The surface covered by the binder was a largely helical face of a DUF4351 domain-containing protein from Cyanophyceae, where methionine, leucine and aromatic side chains were bordered by charged ones. All structures were modeled, so every effect on binding described here is a prediction rather than a measurement.

Target sequence: MNWRDFLKRDNPVASALMAKMQIAKEDRPRVKVECLRMLATLQLDPARTEFISQFIDTYLRLEANEEQRFQTEIDTLELGEREAIMQTLTSWEERGWQKGEVSIVLRQLNRKFNQLSPEMETQIQSLEVDQLESLSEALLEFESLDDLNAWLQNLENS

Starting binder, a 65-residue minibinder: MSKEEVFENLKILAKVFKIFKRYGGVKIDAELFYEMVKEYFEENGVDADDEEIKEIVRELMKLLQ

Predicted complex (target, then binder):
Amino acid sequence: MNWRDFLKRDNPVASALMAKMQIAKEDRPRVKVECLRMLATLQLDPARTEFISQFIDTYLRLEANEEQRFQTEIDTLELGEREAIMQTLTSWEERGWQKGEVSIVLRQLNRKFNQLSPEMETQIQSLEVDQLESLSEALLEFESLDDLNAWLQNLENS
Amino acid sequence: MSKEEVFENLKILAKVFKIFKRYGGVKIDAELFYEMVKEYFEENGVDADDEEIKEIVRELMKLLQ
């Protein structure tokens, strides 16, 4: 489930959840740390970690001044807990980084070649960060969608 | 996703809600949980009748206590 999409739908259940979840602004950083501590102790697989992390980030999206307090709270934790939380955050940040690079690459390709096929978009969305960085360099030399297709087929045959 | 996997995800979400509740932020009742669970099952293509959903909600409410 994509929590951001769920909460943005004009959905009575989503509206009721938002109305029932009111955390004082000064408490938000500490609540987020508590959620991440709980998540780190559960040692979930990557898919469940992403499911819960996305929910936490959607409901407890911190402002810049809140993020500073969040980091202070993290720094007060014992080393083992802090390391477990940081590993969880790193995994989540890497997925966010991958999605950000996909967005930029797709925007550049759509500007150069107008419209990509849904199949090409799906292929690009599944690429790892290293592959996306290679694509971002290669696309500077692309003259047509045939060049993109050839690039993608060559990668698939690797 | 299987029913078991969906239920496990919901149990973890309930633990997040319990943390929120400790800070006065959440007053989620059984009716709201029922609607959320039903919608989550539907989005994942998992069939469950009313009694299955009610049983899941009872378990989730225990986690909030």

The binder laid its first helix against target residues including M21, C35, M38, I52 and F55, while a loop and the second helix reached the target's N-terminal region. Each step changed the binder and was compared with the parent sequence, meaning the best design up to that point.

The first step was V16Y+V26I+L32I. In the first helix V16 touched target F55, loop residue V26 grazed target K20 and M21, and L32 in the second helix met target A16, L17 and K20. The combination was computed to be unfavorable. Y16 reached target C35, M38, I52 and I56 and hydrogen-bonded to the L39 backbone, and I26 met target M21, but I32 kept only target A16. The large ring may have fitted poorly despite its added contacts.

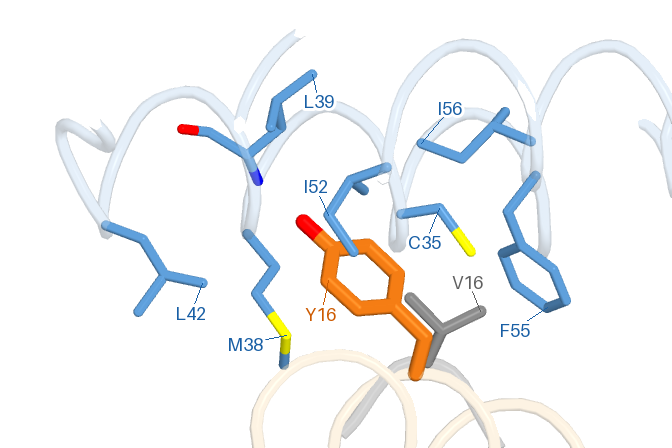
V16Y among target C35, M38, L39, I52, F55 and I56, with the old side chain gray, the new one orange and target residues blue. Here and below, any dashes link polar atoms that lie close in one sampled model; only those that persist from model to model count as bonds in the text.

In I12L+I19P+M36F, the first-helix residues I12 and I19 had covered target L42, L44 and I52 and target E34, C35 and M38, respectively, while M36 in the second helix touched target L17. The computed effect was unfavorable. L12 retained only target L44, whereas F36 added target F6 and V13. P19 kept its predecessor's partners, but proline lacks a backbone amide hydrogen and may have strained the helix.

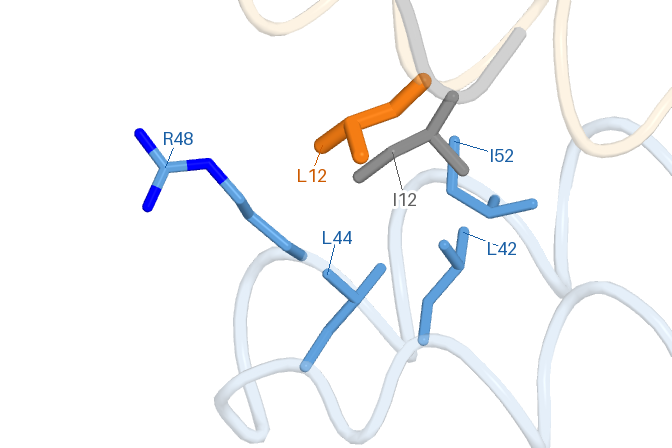
I12L beside target L42, L44, R48 and I52.

Next came I28M+Y40K+E43I. Loop residue I28 brushed target L17 and K20, and on the second helix Y40 lay against target M1 and F51 while E43 formed a salt bridge with target R9. This too was computed to be unfavorable. Neither M28 nor I43 held a persistent contact, and K40 kept only target F51. Placing a charge beside that hydrophobic patch was one plausible cost.

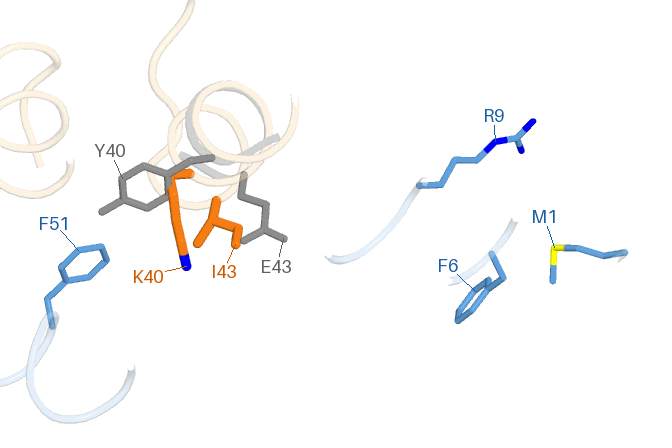
Y40K+E43I with target M1, F6, R9 and F51.

M1P+M36F+Y40M altered the binder's first residue, which lay off the interface, along with M36 against target L17 and Y40 against target M1 and F51. It was computed to be favorable and became the parent sequence. P1 stayed clear of the target, F36 touched target W3, F6 and L17, and M40 touched target M1, W3 and F51. A ring paired with a flexible hydrophobic chain probably suited the target's N-terminal aromatics, although M36F had also appeared in an unfavorable combination and could not be credited alone.

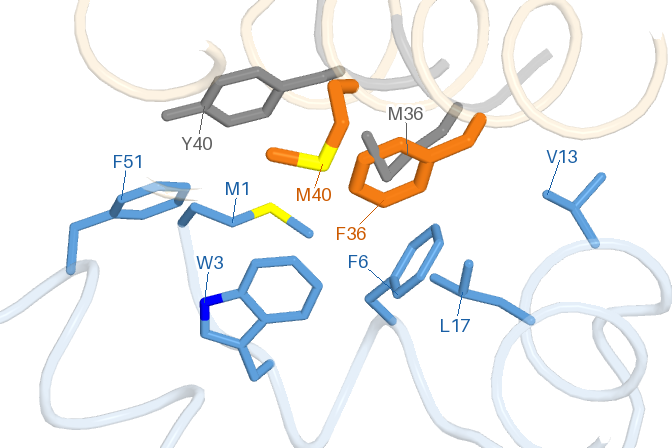
M36F+Y40M facing target M1, W3, F6, V13, L17 and F51.

Before L13W+I28K, first-helix L13 sat among target W3, I52 and F55, and I28 rested on target L17. The pair was computed to be strongly unfavorable, and the variant could not be placed reliably on the target. Tryptophan may have been too large for its site, or lysine ill suited to a hydrophobic neighbor.

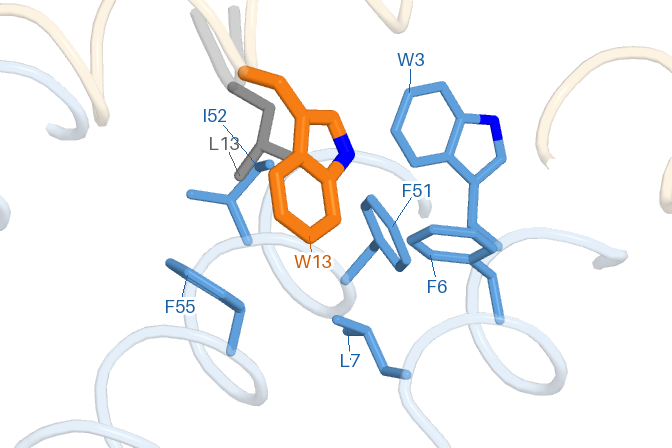
L13W with target W3, F6, L7, F51, I52 and F55.

Y23H+E39L involved both helices. Y23 lay along target D27, R30, V31 and E34, hydrogen-bonding to E34, and E39 touched target F6 and V13. The changes were computed to be roughly neutral and were not kept. H23 preserved the hydrogen bond and the contact with target V31, while L39 retained both partners, suggesting that a smaller polar ring could serve at position 23.

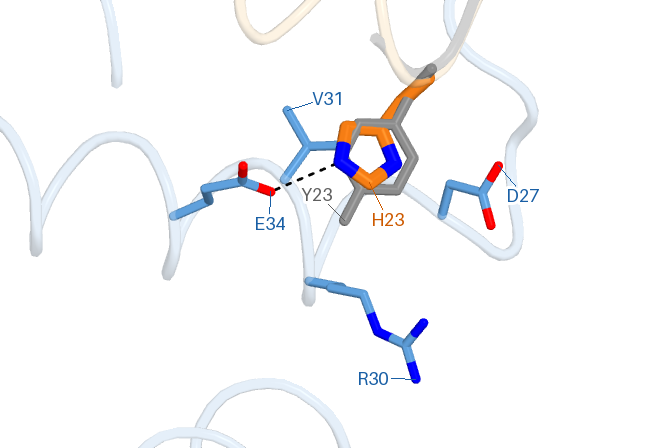
Y23H near target D27, R30, V31 and E34.

The step I12L+I28L+F36Q replaced I12, then against target L44 and I52, I28 against target L17, and F36 against target W3, F6 and L17. An unfavorable effect was computed. L12 touched target L44 and R48, L28 shifted to target M21, and Q36 reached only target V13. Loss of the aromatic packing was a likely contributor, and leucine at position 12 had again failed to reach target I52.

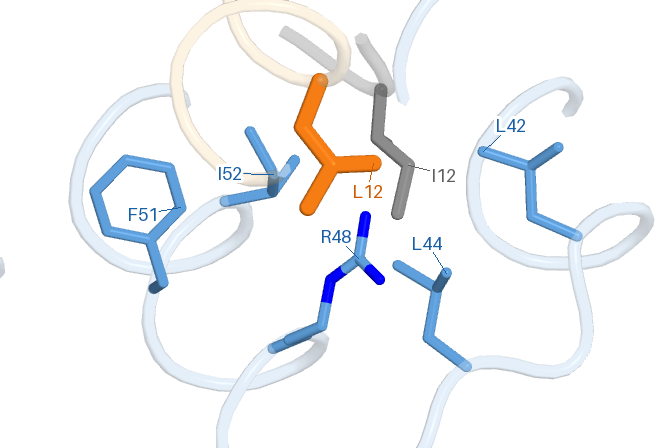
I12L with target L42, L44, R48, F51 and I52.

In I12V+L32E+N44Q, I12 again started from target L44 and I52, L32 from target A16 and K20, and second-helix N44 from no lasting contact. The result was computed to be favorable, and all three changes were carried forward. V12 met target M38, L42, L44 and I52, E32 formed a salt bridge with target K20, and Q44 skimmed target M1 and F51. The compact valine and the new charge pair may together have outweighed the loss of the binder loop's backbone hydrogen bonds to target K20, M21 and Q22.

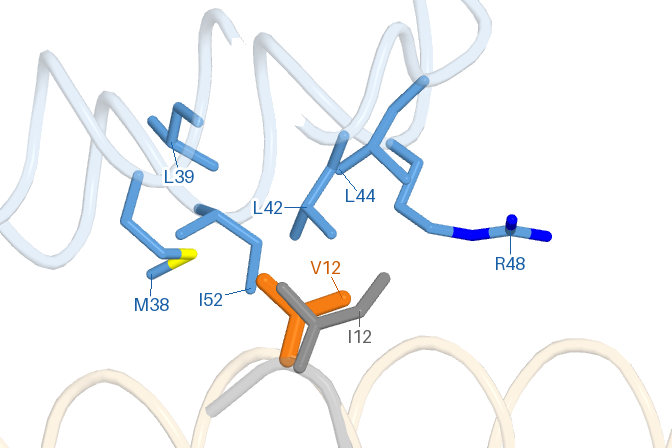
I12V among target M38, L39, L42, L44, R48 and I52.

V16T+Y23F+E39S changed V16 against target F55, Y23 with its hydrogen bond to target E34, and E39, which now touched target F6 and hydrogen-bonded to target N11. It was computed to be unfavorable. T16 still met target F55 and S39 still bonded to target N11, while F23 kept the ring contacts without the hydrogen bond. The step had removed a hydroxyl from a polar site and added one to a hydrophobic site, either of which could have been costly.

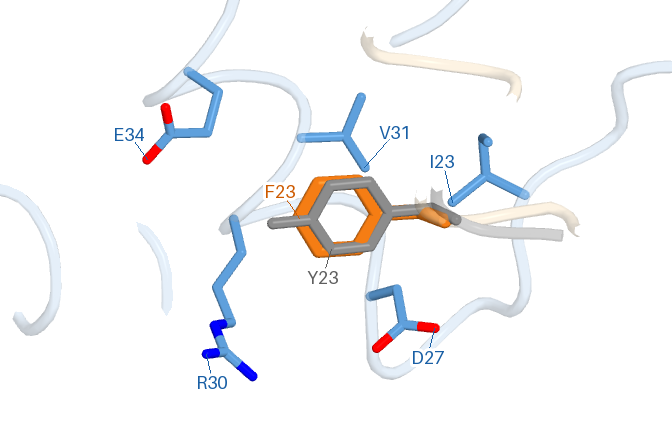
Y23F beside target I23, D27, R30, V31 and E34.

K21Q+G24T concerned two residues near the end of the first helix, neither in regular contact with the target. Computed to be favorable, the pair entered the parent sequence. Q21 remained off the interface, but T24 settled against target M21 and I23. Threonine probably filled space that glycine had left empty, though an indirect contribution from K21Q could not be excluded.

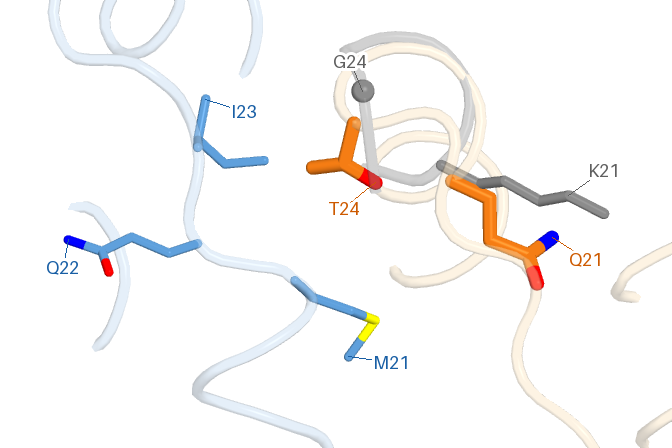
G24T+K21Q near target M21, Q22 and I23.

In N9T+E39S+A48V, first-helix N9 had hydrogen-bonded to target R48 and touched F51, E39 had met target F6 and N11, and loop residue A48 had no partner. Little difference was computed, and the parent sequence stayed. T9 lay against target W3, F51 and I52, S39 moved to target V13, and V48 made no contact. New nonpolar packing may have offset the lost hydrogen bonds.

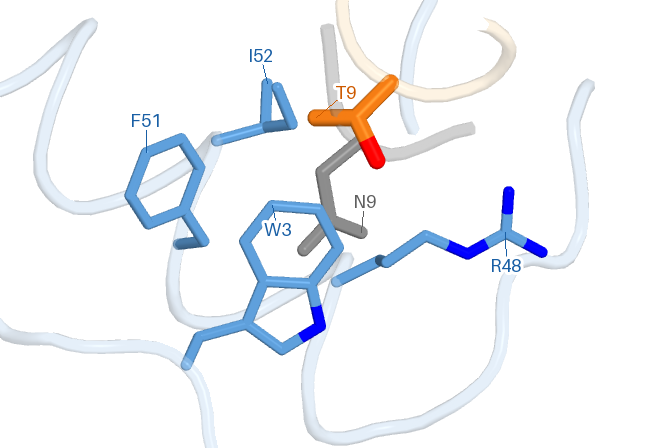
N9T with target W3, R48, F51 and I52.

V16D+F20V altered the center of the first helix, where V16 touched target F55 and F20 was surrounded by target M21, I23, V31, F55, Y59 and L60. The computed outcome was strongly unfavorable, with no dependable binding arrangement. Burying a carboxylate and vacating an aromatic pocket are both usually expensive, and either could have accounted for it.

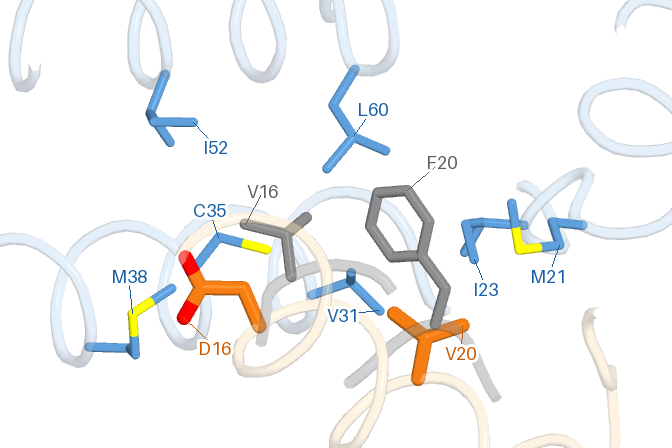
F20V+V16D laid onto the parent's pose, with target M21, I23, V31, C35, M38, I52 and L60.

N9T+E39S+D49S again removed the hydrogen bonds from N9 to target R48 and from E39 to target N11, and changed D49, a loop residue away from the interface. It was computed to be about neutral and was set aside. T9 met target W3 and F51, S39 met target V13, and S49 had no partner. Those two hydrogen bonds again appeared replaceable.

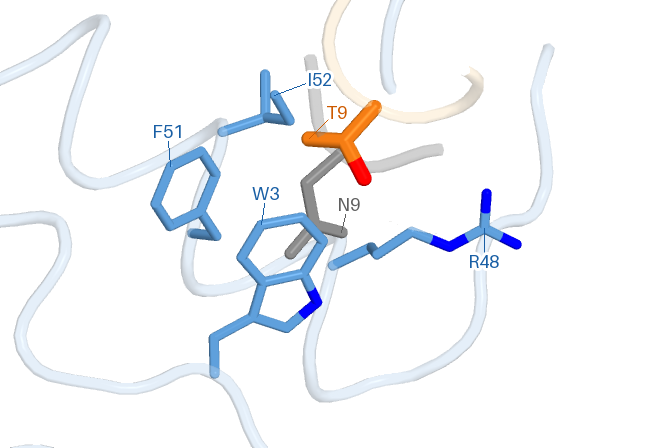
N9T beside target W3, R48, F51 and I52.

With N9T+I28V, the residues replaced were N9, against target R48 and F51, and I28, against target L17 and M21. The computed effect was again negligible, leaving the parent sequence in place. T9 touched target W3 and F51, and V28 kept only target M21, so the loop seemed to tolerate a shorter hydrophobic side chain.

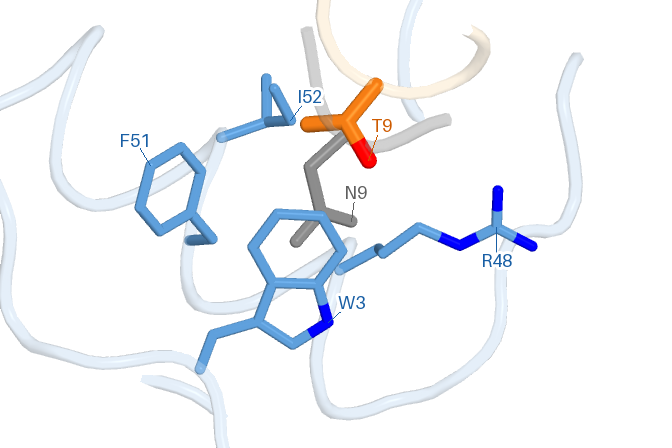
N9T shown against target W3, R48, F51 and I52.

E43W+Q44F changed neighbors on the second helix. E43 touched target M1 and F6 and paired with R9, while Q44 lightly contacted target M1 and F51. The pair was computed to be unfavorable. W43 spread over target M1, D5, F6 and R9 and F44 met target M1 and F51, but binder M40 lost target M1. The two rings may have crowded this edge and displaced existing packing.

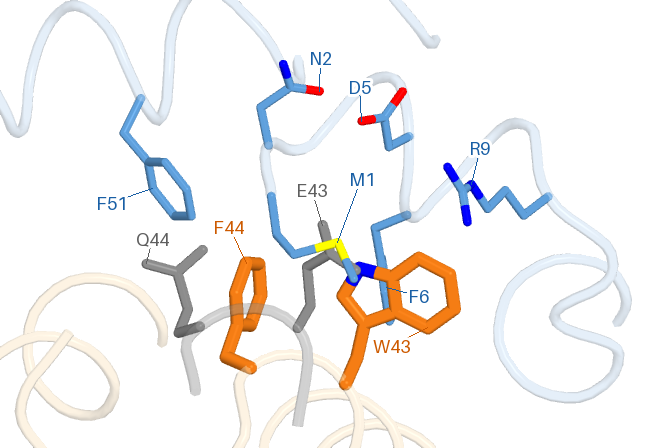
E43W+Q44F with target M1, N2, D5, F6, R9 and F51.

All of E8D+L13F+Y23H lay in the first helix, where E8 grazed target R48, L13 touched target F55 and Y23 hydrogen-bonded to target E34. The set was computed to be essentially neutral and was not adopted. D8 made a backbone hydrogen bond with target R48, F13 met target F51, I52 and F55, and H23 kept the bond to target E34. Position 13 apparently had room for a phenyl ring, though with no net gain in this combination.

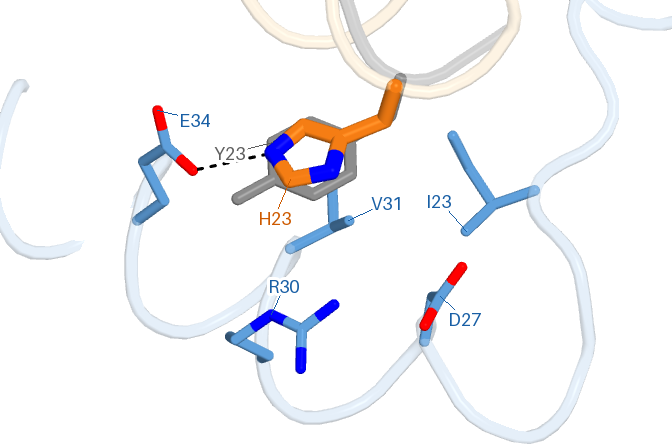
Y23H with target I23, D27, R30, V31 and E34.

V26A+E43V shortened V26, which rested on target K20, and E43, the partner of target R9. No appreciable change was computed, and the parent sequence was retained. A26 still touched target K20, and V43 touched target M1, F6 and R9 without a salt bridge. That charge pair therefore seemed dispensable, and its loss was probably not the whole explanation for the earlier results with E43I and E43W.

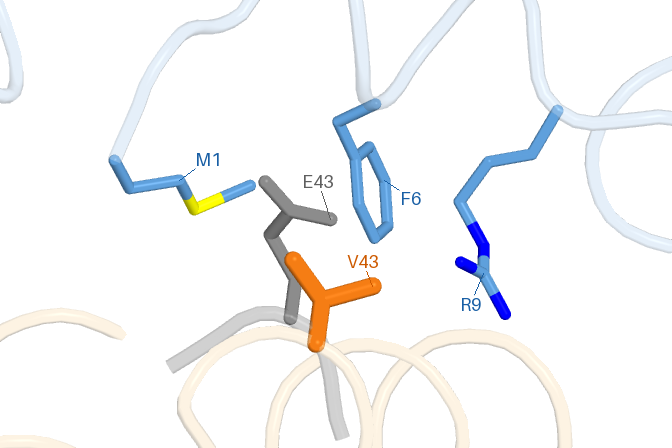
E43V beside target M1, F6 and R9.

In T24L+E39N, T24 had touched target M21 and I23, and E39 had touched target F6 and hydrogen-bonded to N11. These changes were computed to be unfavorable. L24 met target M21 and V31, N39 kept only target F6, and binder F17 lost target M18 and M21. Because other replacements of E39 had been tolerated, the bulkier leucine disturbing nearby packing was the likelier cause, although it was not tested alone.

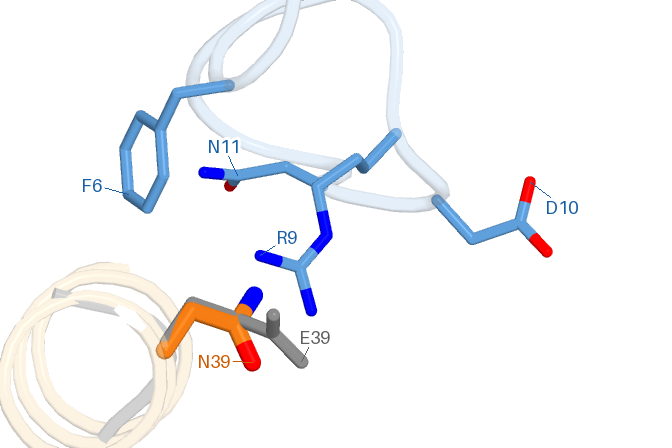
E39N near target F6, R9, D10 and N11.

N9T+V26A changed N9, with its hydrogen bond to target R48, and V26, against target K20. It was computed to be about level with the parent sequence and was not kept. T9 met target W3 and F51, while A26 only brushed target K20 and M21. Binder P1 and V6 gained target W3 as V16 and F20 lost target F55, suggesting that packing had been redistributed without being improved.

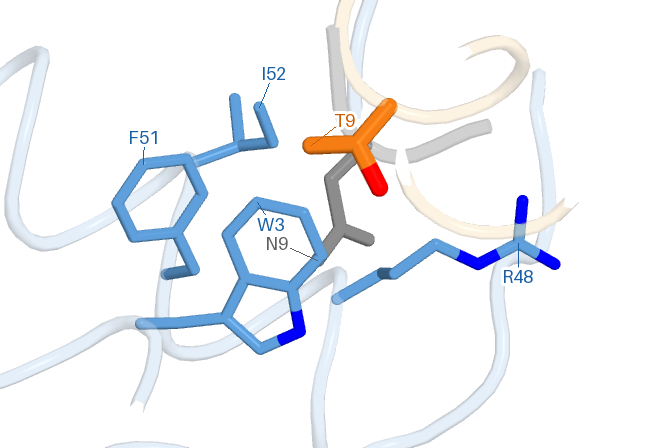
N9T alongside target W3, R48, F51 and I52.

The best design overall was thus the one produced by the K21Q+G24T step, carrying M1P+I12V+K21Q+G24T+L32E+M36F+Y40M+N44Q. Relative to the start it was computed to be strongly favorable, and its interface was modeled with confidence.

Final binder: PSKEEVFENLKVLAKVFKIFQRYTGVKIDAEEFYEFVKEMFEEQGVDADDEEIKEIVRELMKLLQ

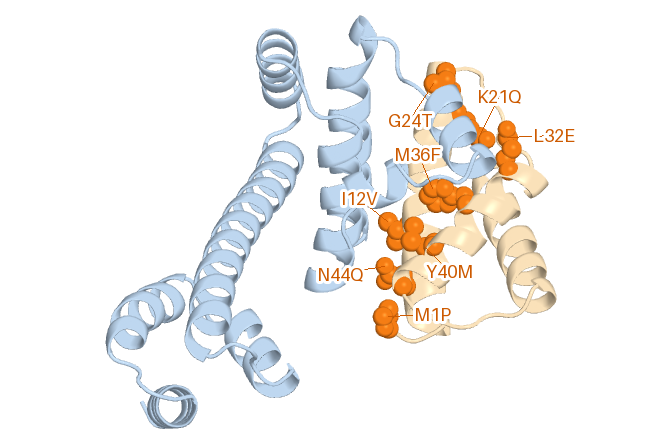
The final complex, with the target pale blue, the binder pale orange and side chains that differ from the start as orange spheres.

The predictions favored a hydrophobic first helix with closely matched side-chain sizes: valine at binder position 12 against target L42, L44 and I52, leucine or phenylalanine at 13 and valine at 16 against target F55, phenylalanine at 20 among target M21, V31 and Y59, and threonine at 24 beside target M21 and I23. Toward target E34 they favored R22 and a hydrogen-bonding ring at 23. On the second helix they favored E32 opposite target K20, with F36 and M40 covering target W3, F6 and L17. Binder positions 9, 26, 39 and 43 accepted some substitutions without predicted gain. Since changes were always made in combination, the cautions are inferences, but the predictions argued against proline within the first helix, charged or polar groups at 16, 36 and 40, a smaller residue at 20, leucine at 12 or 24, and large rings at 16, 43 and 44 or tryptophan at 13.